# Nanobody variants against a Stappiaceae head-tail adaptor

The starting design was a nanobody (VHH) that lay against the β-strands of a head-tail adaptor from Stappiaceae, using both its CDR loops and its framework. All structures were computed, so every effect on binding described here is a prediction and not a measurement.

Target sequence: MRAGAYRTPVKLEQPVHTAAADGSASLVYLFAGDDFAQIKPLRQSETLRSGRLEGIATHQLRLRYRDDLAGGWRILSGQRTFRILSTAAADDRSREIICLAEEEGT

Starting nanobody: QVQLVESGGGLVQPGGSLRLSCAASGFTISSYKMIWVRQAPGKGPEWIAYIQGSEIRFRDDSTKGRFTISRDNAKNTLYLQMTSLKPEDTALYYCARPIKGPPPVMYRGPGTQVTVSS

A model of the two together, with the target as the first chain:
């Protein structure tokens, strides 16, 4: 692991379902922590459709391992928003998590 | 039975101030993370700020300098003091108590409408 690899400060947001008195449900993203990530745009040949969530991955985000990130979460960098489509541990030894994400907006 | 009831909304002019209240019953407000959320017309809900113990956090800088979150433990009530209100602050405001667990859920109140218009 290289000290400079995770240079980009990010905010993590967890999707949370509401329980309203009228039985309605909606989704709210809530702050779930600060972290640092390496954000890498995917080449056109590397663009992937997630099997778990609808979307086309546009970026790979790499962070130190954490056991809470999952599909549906958001990673925010400044005004940029990345919706996680899938996550995977990089390998047993590296203690990293790789997120495939779709950048929202343009 | 957990219940959250918001009040203090209304119609104000740009630059005005409002203090929203969230009265809680069925639990002790100081024992939980408490969150203000708003939903503007045609938009999804957006968390604004939370208080948990002594920790206070705002989602973004656009509200951080204008809004203050607090609670009164004796009255079991959460507050959102809003100043320098802008038209983009127009929304339904509600408080929420998150519940840990897979999947995470939150209880919310019915909300109080804030309308900022000249």
């Amino acid at each position: 692991m290289r000290a400079g690899a995770y240079r980009t400060p990010v905010k993590l947001e967890q999707p949370v379902h509401t329980a309203a008195a009228d039985g309605s449900a909606s989704l709210v993203y809530l702050f779930a922590g600060d972290d640092f990530a390496q954000i890498k745009p995917l080449r056109q040949s590397e663009t992937l459709r997630s099997g778990r969530l609808e979307g086309i991955a546009t970026h790979q985000l790499r962070l130190r391992y954490r056991d809470d990130l999952a599909g549906g979460w958001r990673i925010l960098s400044g005004q940029r928003t990345f919706r996680i489509l899938s996550t995977a541990a990089a390998d047993d030894r590296s203690r990293e998590i790789i997120c495939l994400a779709e950048e929202e907006g343009t | 039975q957990v219940q959250l009831v918001e009040s203090g909304g209304g119609l104000v002019q740009p630059g005005g101030s409002l203090r929203l209240s969230c009265a809680a019953s069925g639990f002790t407000i100081s024992s939980y993370k408490m969150i203000w959320v708003r939903q503007a017309p045609g938009k999804g809900p957006e968390w604004i700020a939370y208080i948990q113990g002594s920790e206070i956090r705002f989602r973004d800088d656009s509200t951080k300098g204008r809004f203050t979150i607090s609670r009164d433990n004796a009255k079991n009530t959460l507050y959102l003091q809003m100043t320098s209100l802008k038209p983009e602050d127009t929304a339904l405001y509600y408080c929420a108590r998150p519940i840990k667990g897979p999947p995470p859920v939150m209880y919310r109140g019915p909300g109080t409408q804030v309308t900022v218009s000249s």

Residues are numbered sequentially along each chain, not by an antibody scheme. The binder's Ile35, Val37, Pro45, Trp47 and Tyr50 covered a hydrophobic patch formed by target Val28, Leu30 and Phe31, while its Arg57 and Arg59 made salt bridges to target Asp34 and Glu13, respectively. CDR3 and the adjoining Arg108 followed the target strand from Val16 to Ala20.

## The CDR3 strand contact and the CDR2 face

The first candidate had histidine in place of Pro104, a CDR3 residue that rested on target Val16 and shared a backbone hydrogen bond with target His17. Computed binding went down. No reliable pose emerged, although one possibility is that the proline ring had held the loop in a suitable shape.

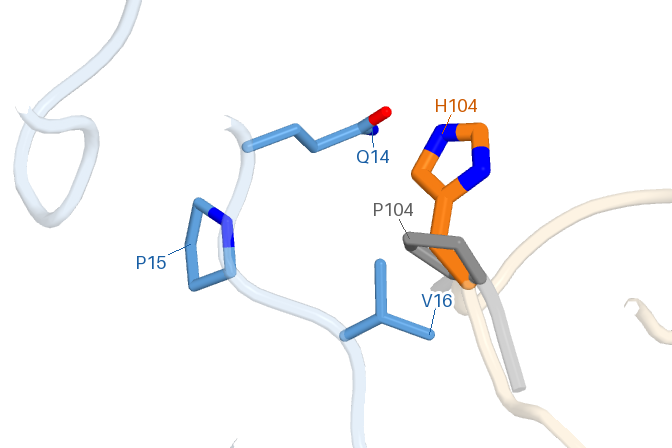
Histidine (orange) in place of binder Pro104 (gray), with target Gln14, Pro15 and Val16 in blue. Only one of the repeated predictions is pictured each time, with dashes for its possible hydrogen bonds; the discussion ignores those that don't recur across predictions.

Methionine in place of Arg57 altered a CDR2 side chain that lay against target Phe31 and paired with target Asp34. The edit was predicted to weaken binding, and the nanobody could not be placed with confidence. Methionine can cover an aromatic ring but cannot form a salt bridge, so the lost charge may have mattered.

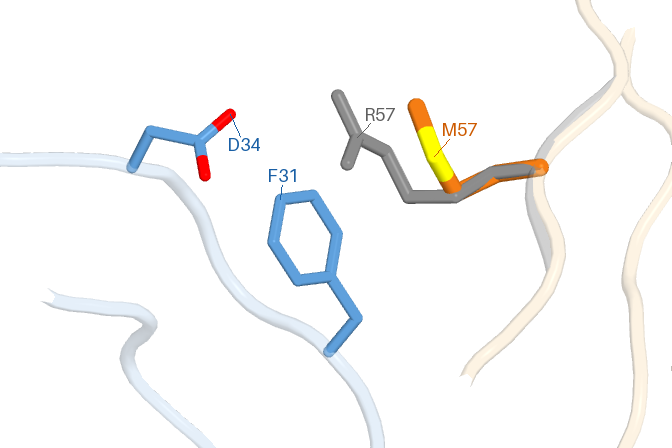
Methionine in place of binder Arg57, overlaid on the earlier pose beside target Phe31 and Asp34.

Glutamate in place of Pro104 put an acid at the binder's contact with target Val16 and His17. The modelled interaction got weaker. Its geometry was uncertain, but a flexible, charged side chain was plausibly a poor partner for valine.

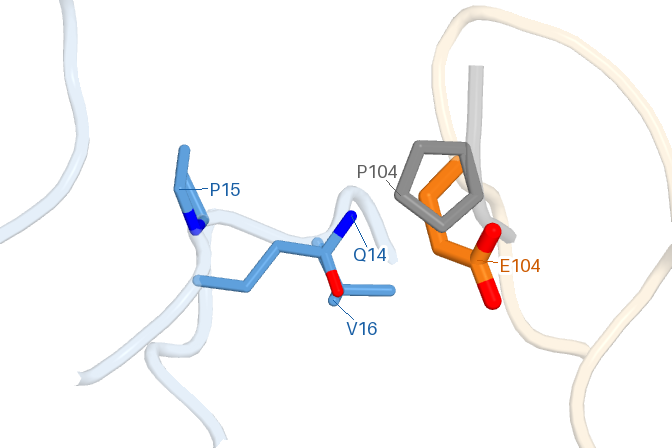
Glutamate in place of binder Pro104, near target Gln14, Pro15 and Val16.

The next candidate combined valine in place of Ile35, leucine in place of Tyr50 and isoleucine in place of Arg57. The binder's Ile35 had touched target Leu30, and the other two had met target Phe31, with the arginine also bridging to Asp34. Together the edits were expected to reduce affinity. No dependable pose remained, and although smaller side chains and a missing charge could both have contributed, no single edit could be blamed.

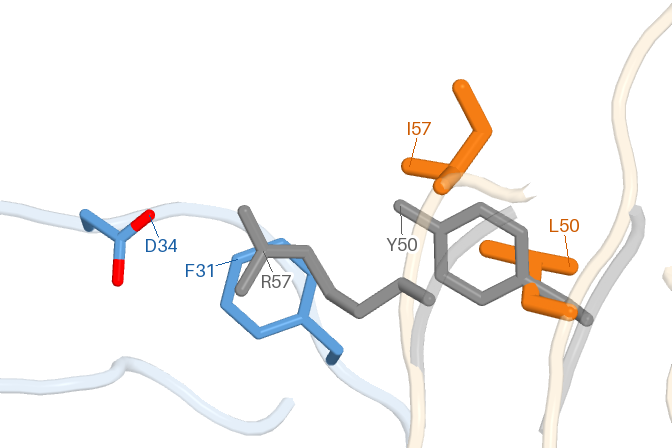
Isoleucine in place of binder Arg57 and leucine in place of Tyr50, overlaid on the earlier pose with target Phe31 and Asp34.

Glutamine in place of Arg57 offered a neutral, polar group where the binder had met target Phe31 and Asp34. Computed binding fell, and the arrangement of the complex was unresolved. As with the hydrophobic replacements, the absence of a positive charge opposite target Asp34 was a likely cause.

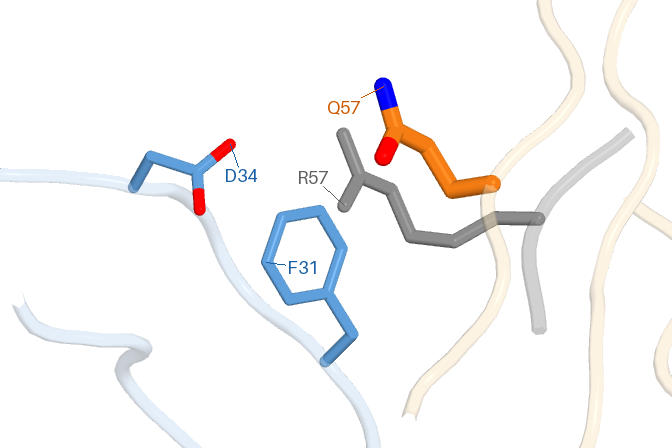
Glutamine in place of binder Arg57, with target Phe31 and Asp34.

Leucine in place of Pro104 set a larger hydrophobic residue at the binder's contact with target Val16. This was predicted to weaken binding. The new contacts could not be assigned, but hydrophobicity alone appeared not to substitute for proline.

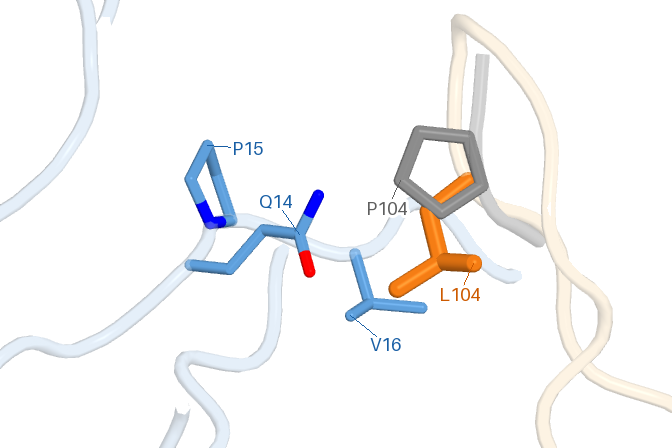
Leucine in place of binder Pro104, beside target Gln14, Pro15 and Val16.

Asparagine, a residue common in turns, was then put in place of Pro104, opposite target Val16 and His17. The modelled interaction became weaker and yielded no trustworthy pose. Asparagine lacks the ring that restricts proline's backbone, which again suggested a role for loop shape. The starting design remained the running best.

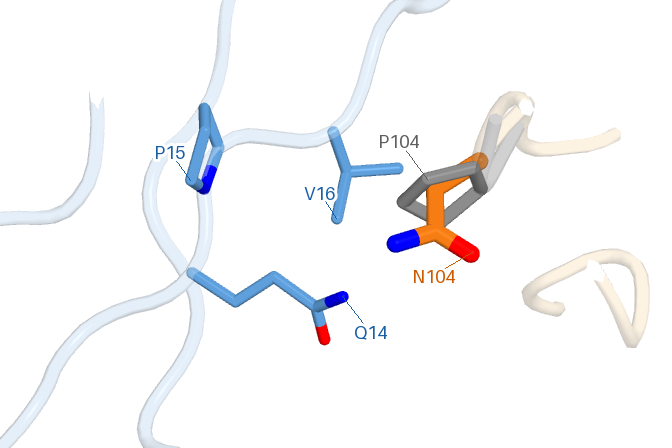
Asparagine in place of binder Pro104, beside target Gln14, Pro15 and Val16.

## CDR3 around target Ala19

Alanine in place of Tyr107 removed a CDR3 ring that only grazed target Ala19. The edit was expected to enhance affinity greatly, and this candidate became the running best. The alanine also barely reached target Ala19, and binder Pro104 lost its backbone hydrogen bond to target His17. These contacts did not explain the gain.

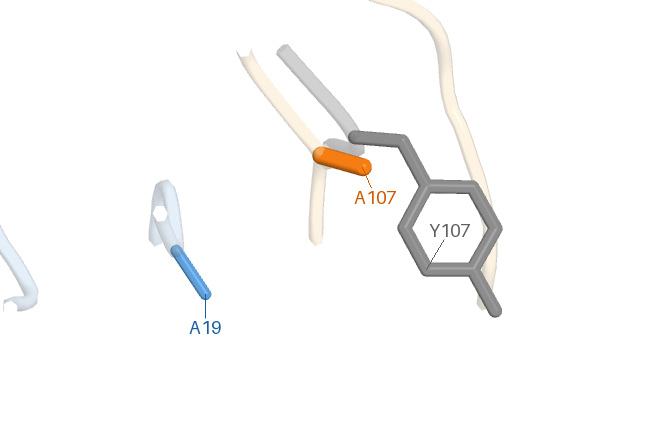
Alanine in place of binder Tyr107, next to target Ala19.

On that background came leucine in place of Pro98, leucine in place of Met106 and tyrosine back in place of Ala107. Binder Pro98 had made no steady contact, and Ala107 had brushed target Ala19. Binder Met106 had lain on target Val16, Thr18 and Leu30, with backbone hydrogen bonds to His17 and Ala19. Computed binding went up, and all three edits were carried forward.

Binder Leu98 lightly touched target Val16 and Leu30, Leu106 kept the methionine's contacts and added target Val28, and Tyr107 settled against target Ala19. Binder Pro104 lost a contact with target Gln14. Fuller hydrophobic coverage may have helped, but this comparison could not separate the edits.

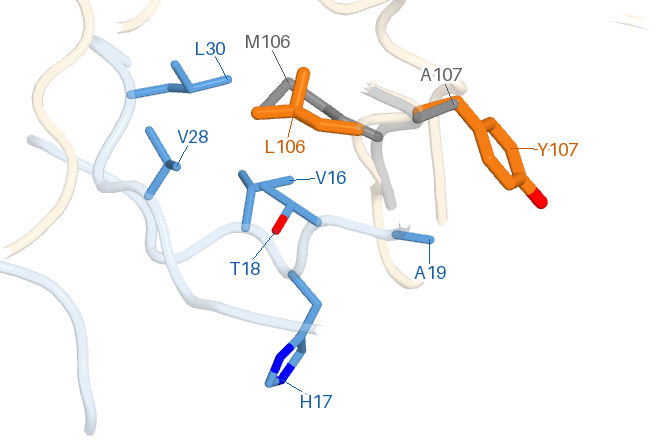
Leucine in place of binder Met106 and tyrosine in place of Ala107, with target Val16 to Ala19, Val28 and Leu30.

Methionine in place of Tyr107 exchanged the ring resting on target Ala19 for a flexible chain. Predicted binding was essentially unchanged, so the running best kept tyrosine. The methionine scarcely met target Ala19, suggesting that close packing there contributed little.

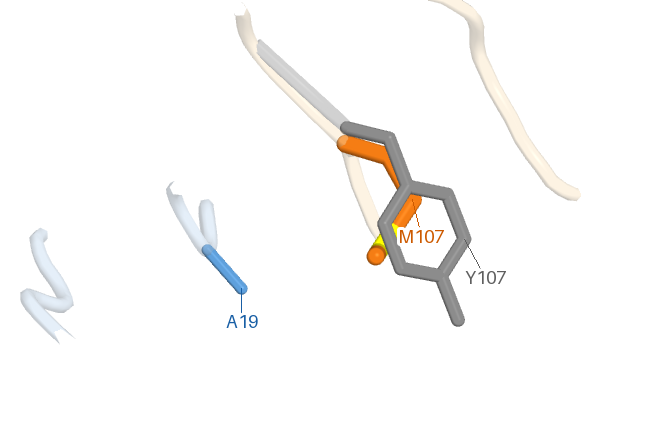
Methionine in place of binder Tyr107, next to target Ala19.

## Target Glu13 to Val16 and the CDR3 loop

Another candidate carried glycine in place of Arg59, alanine in place of Pro104 and histidine in place of Tyr107. The arginine had paired with target Glu13 while lying near the like-charged target Arg74; the proline and tyrosine had touched target Val16 and Ala19, respectively. The combination was expected to reduce affinity.

Neither Gly59 nor His107 held a steady contact with the target. Binder Trp47 lost its hydrogen bond to target Glu13, and Leu106 left target Val28. Binder Ala104 still touched target Val16 and gained a backbone hydrogen bond to His17, while binder Pro45, Trp47 and Tyr50 made new contacts. Losing both polar links to target Glu13 may have outweighed these additions, though no edit was isolated.

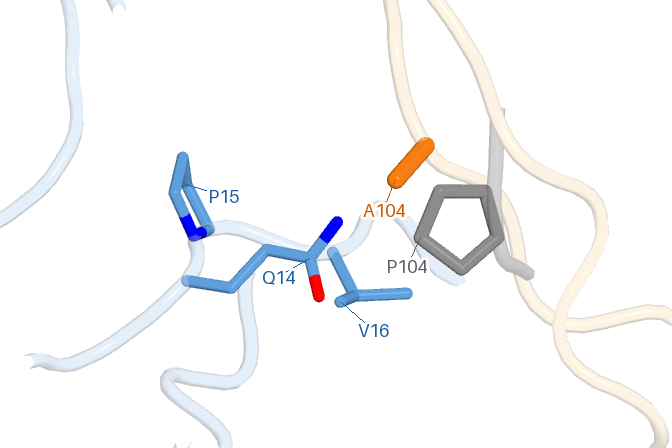
Alanine in place of binder Pro104, with target Gln14, Pro15 and Val16.

Tyrosine in place of Pro104 brought an aromatic ring to the binder's contact with target Val16. Computed binding went down relative to the running best. The tyrosine still lay against that valine, so the cost may have come from a less constrained backbone.

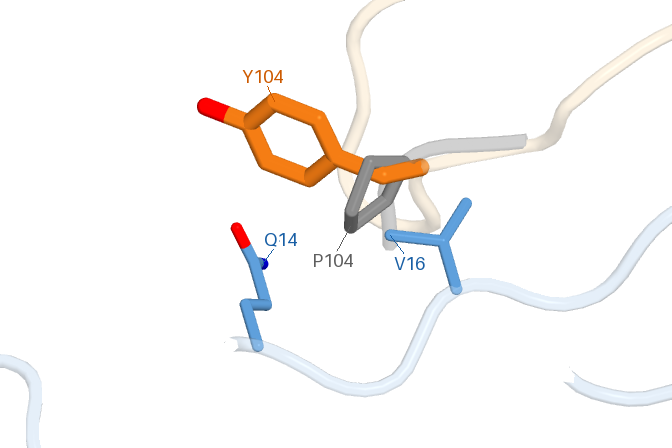
Tyrosine in place of binder Pro104, near target Gln14 and Val16.

Glutamine in place of Ile99 changed a CDR3 residue with no persistent target contact. The modelled interaction stayed about the same, and the edit was not kept. Glutamine did not engage the target either, which probably explained the tolerance.

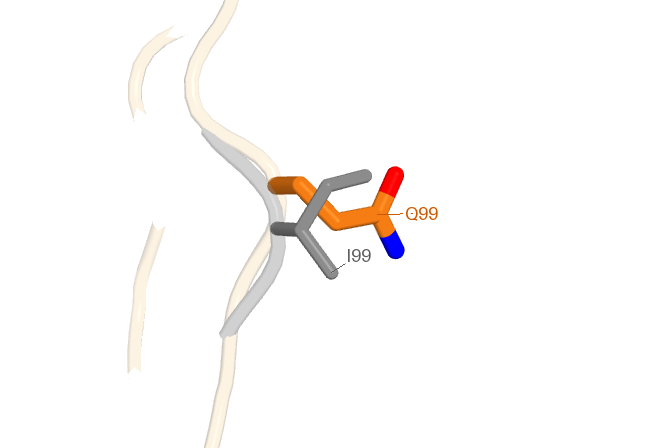
Glutamine in place of binder Ile99, with no target residue near enough to be drawn.

Phenylalanine in place of Pro104 presented a wholly nonpolar ring where proline had touched target Val16. It was predicted to weaken binding. The valine contact survived, consistent with proline contributing through conformation as well as packing.

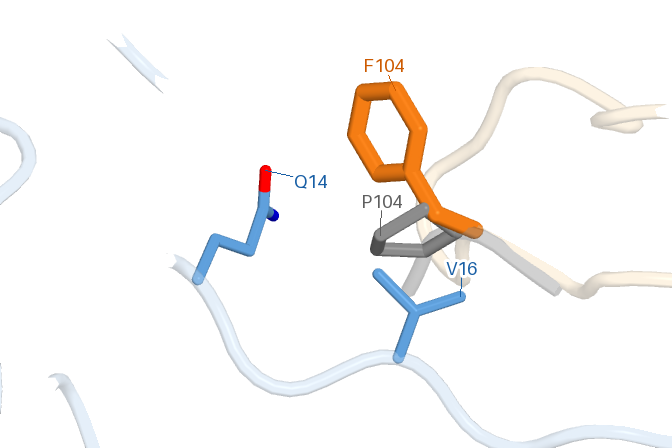
Phenylalanine in place of binder Pro104, near target Gln14 and Val16.

## The surface between target Val16 and Leu30

Methionine in place of Leu106 restored the starting residue at a position that covered target Val16, Thr18, Val28 and Leu30 and bonded to the backbone of His17 and Ala19. The modelled interaction got stronger, making this the running best. Methionine kept all those contacts. Binder Pro104 regained target Gln14, while Trp47 lost a hydrogen bond to the backbone of target Tyr29. The unbranched side chain may have fitted this surface more closely than leucine did.

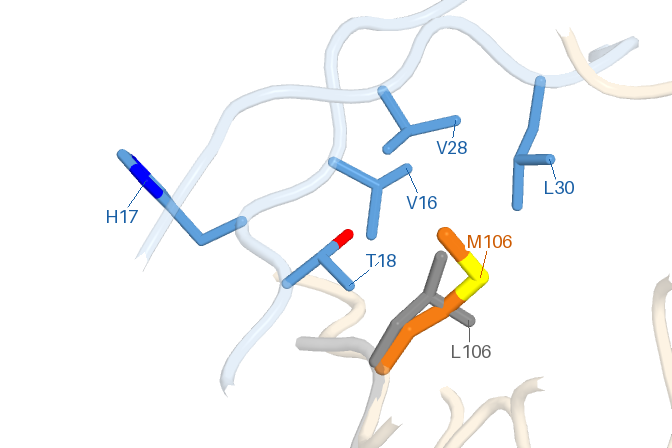
Methionine in place of binder Leu106, with target Val16, His17, Thr18, Val28 and Leu30.

A further candidate had methionine in place of Ile99, tyrosine in place of Val105 and leucine in place of Met106. In the binder, Ile99 had lacked steady contact, Val105 had skimmed target Val16 and His17, and Met106 had spanned the surface just described. Computed binding went down.

Binder Met99 and Tyr105 added no contacts. Leu106 kept the backbone hydrogen bonds but no longer covered target Val16, and binder Pro104 lost both target Gln14 and Val16, although Trp47 recovered its bond to target Tyr29. Uncovering the valine was a plausible cause, but the edits' separate shares were unknown.

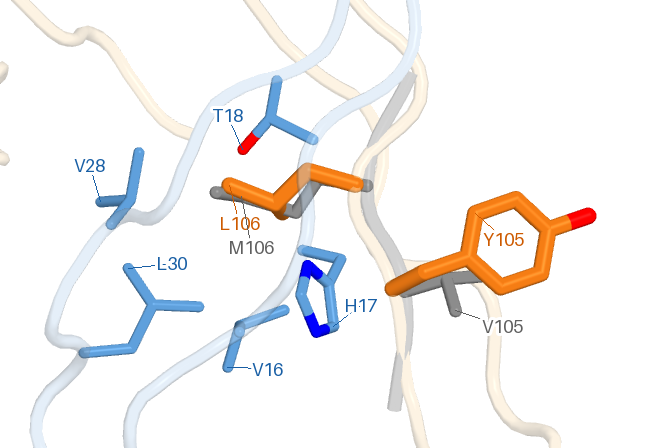
Leucine in place of binder Met106 and tyrosine in place of Val105, with target Val16, His17, Thr18, Val28 and Leu30.

## The interface as a whole

The best design overall was the candidate that restored Met106: QVQLVESGGGLVQPGGSLRLSCAASGFTISSYKMIWVRQAPGKGPEWIAYIQGSEIRFRDDSTKGRFTISRDNAKNTLYLQMTSLKPEDTALYYCARLIKGPPPVMYRGPGTQVTVSS

It differed from the start only by leucine in place of Pro98, so that edit alone was expected to enhance affinity greatly. Leu98 was not among the firm contacts, and may have acted through the shape of CDR3. The predicted interface was moderately confident.

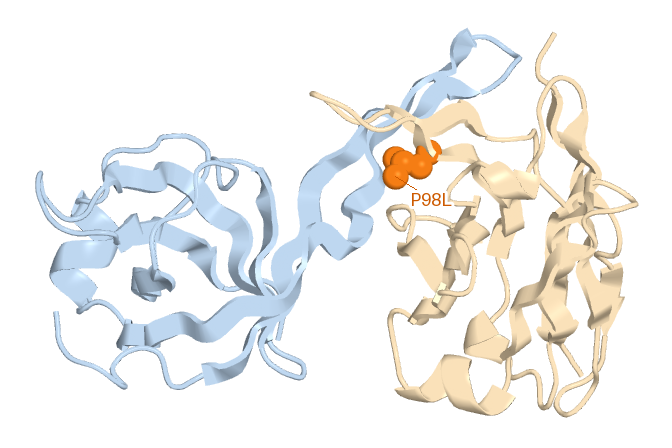
The final complex, with the target in pale blue, the binder in pale orange and Leu98, the side chain that differs from the start, as orange spheres.

The predictions favored a binder that paired its CDR3 backbone with target His17 and Ala19 and covered the neighboring hydrophobic surface. In CDR3, that meant leucine over proline at 98, proline at 104 and methionine over leucine at 106. In CDR2, they favored Arg57 against target Phe31 and Asp34 and, less certainly, Arg59 opposite target Glu13. The framework's Val37, Pro45, Trp47 and Arg108 completed the interface but were never varied. Binder position 99 tolerated glutamine, and 107 did not require an aromatic ring. The changes to avoid were replacing Pro104, removing the charge at 57 and, more tentatively, combinations that gave up contact with target Glu13 or Val16.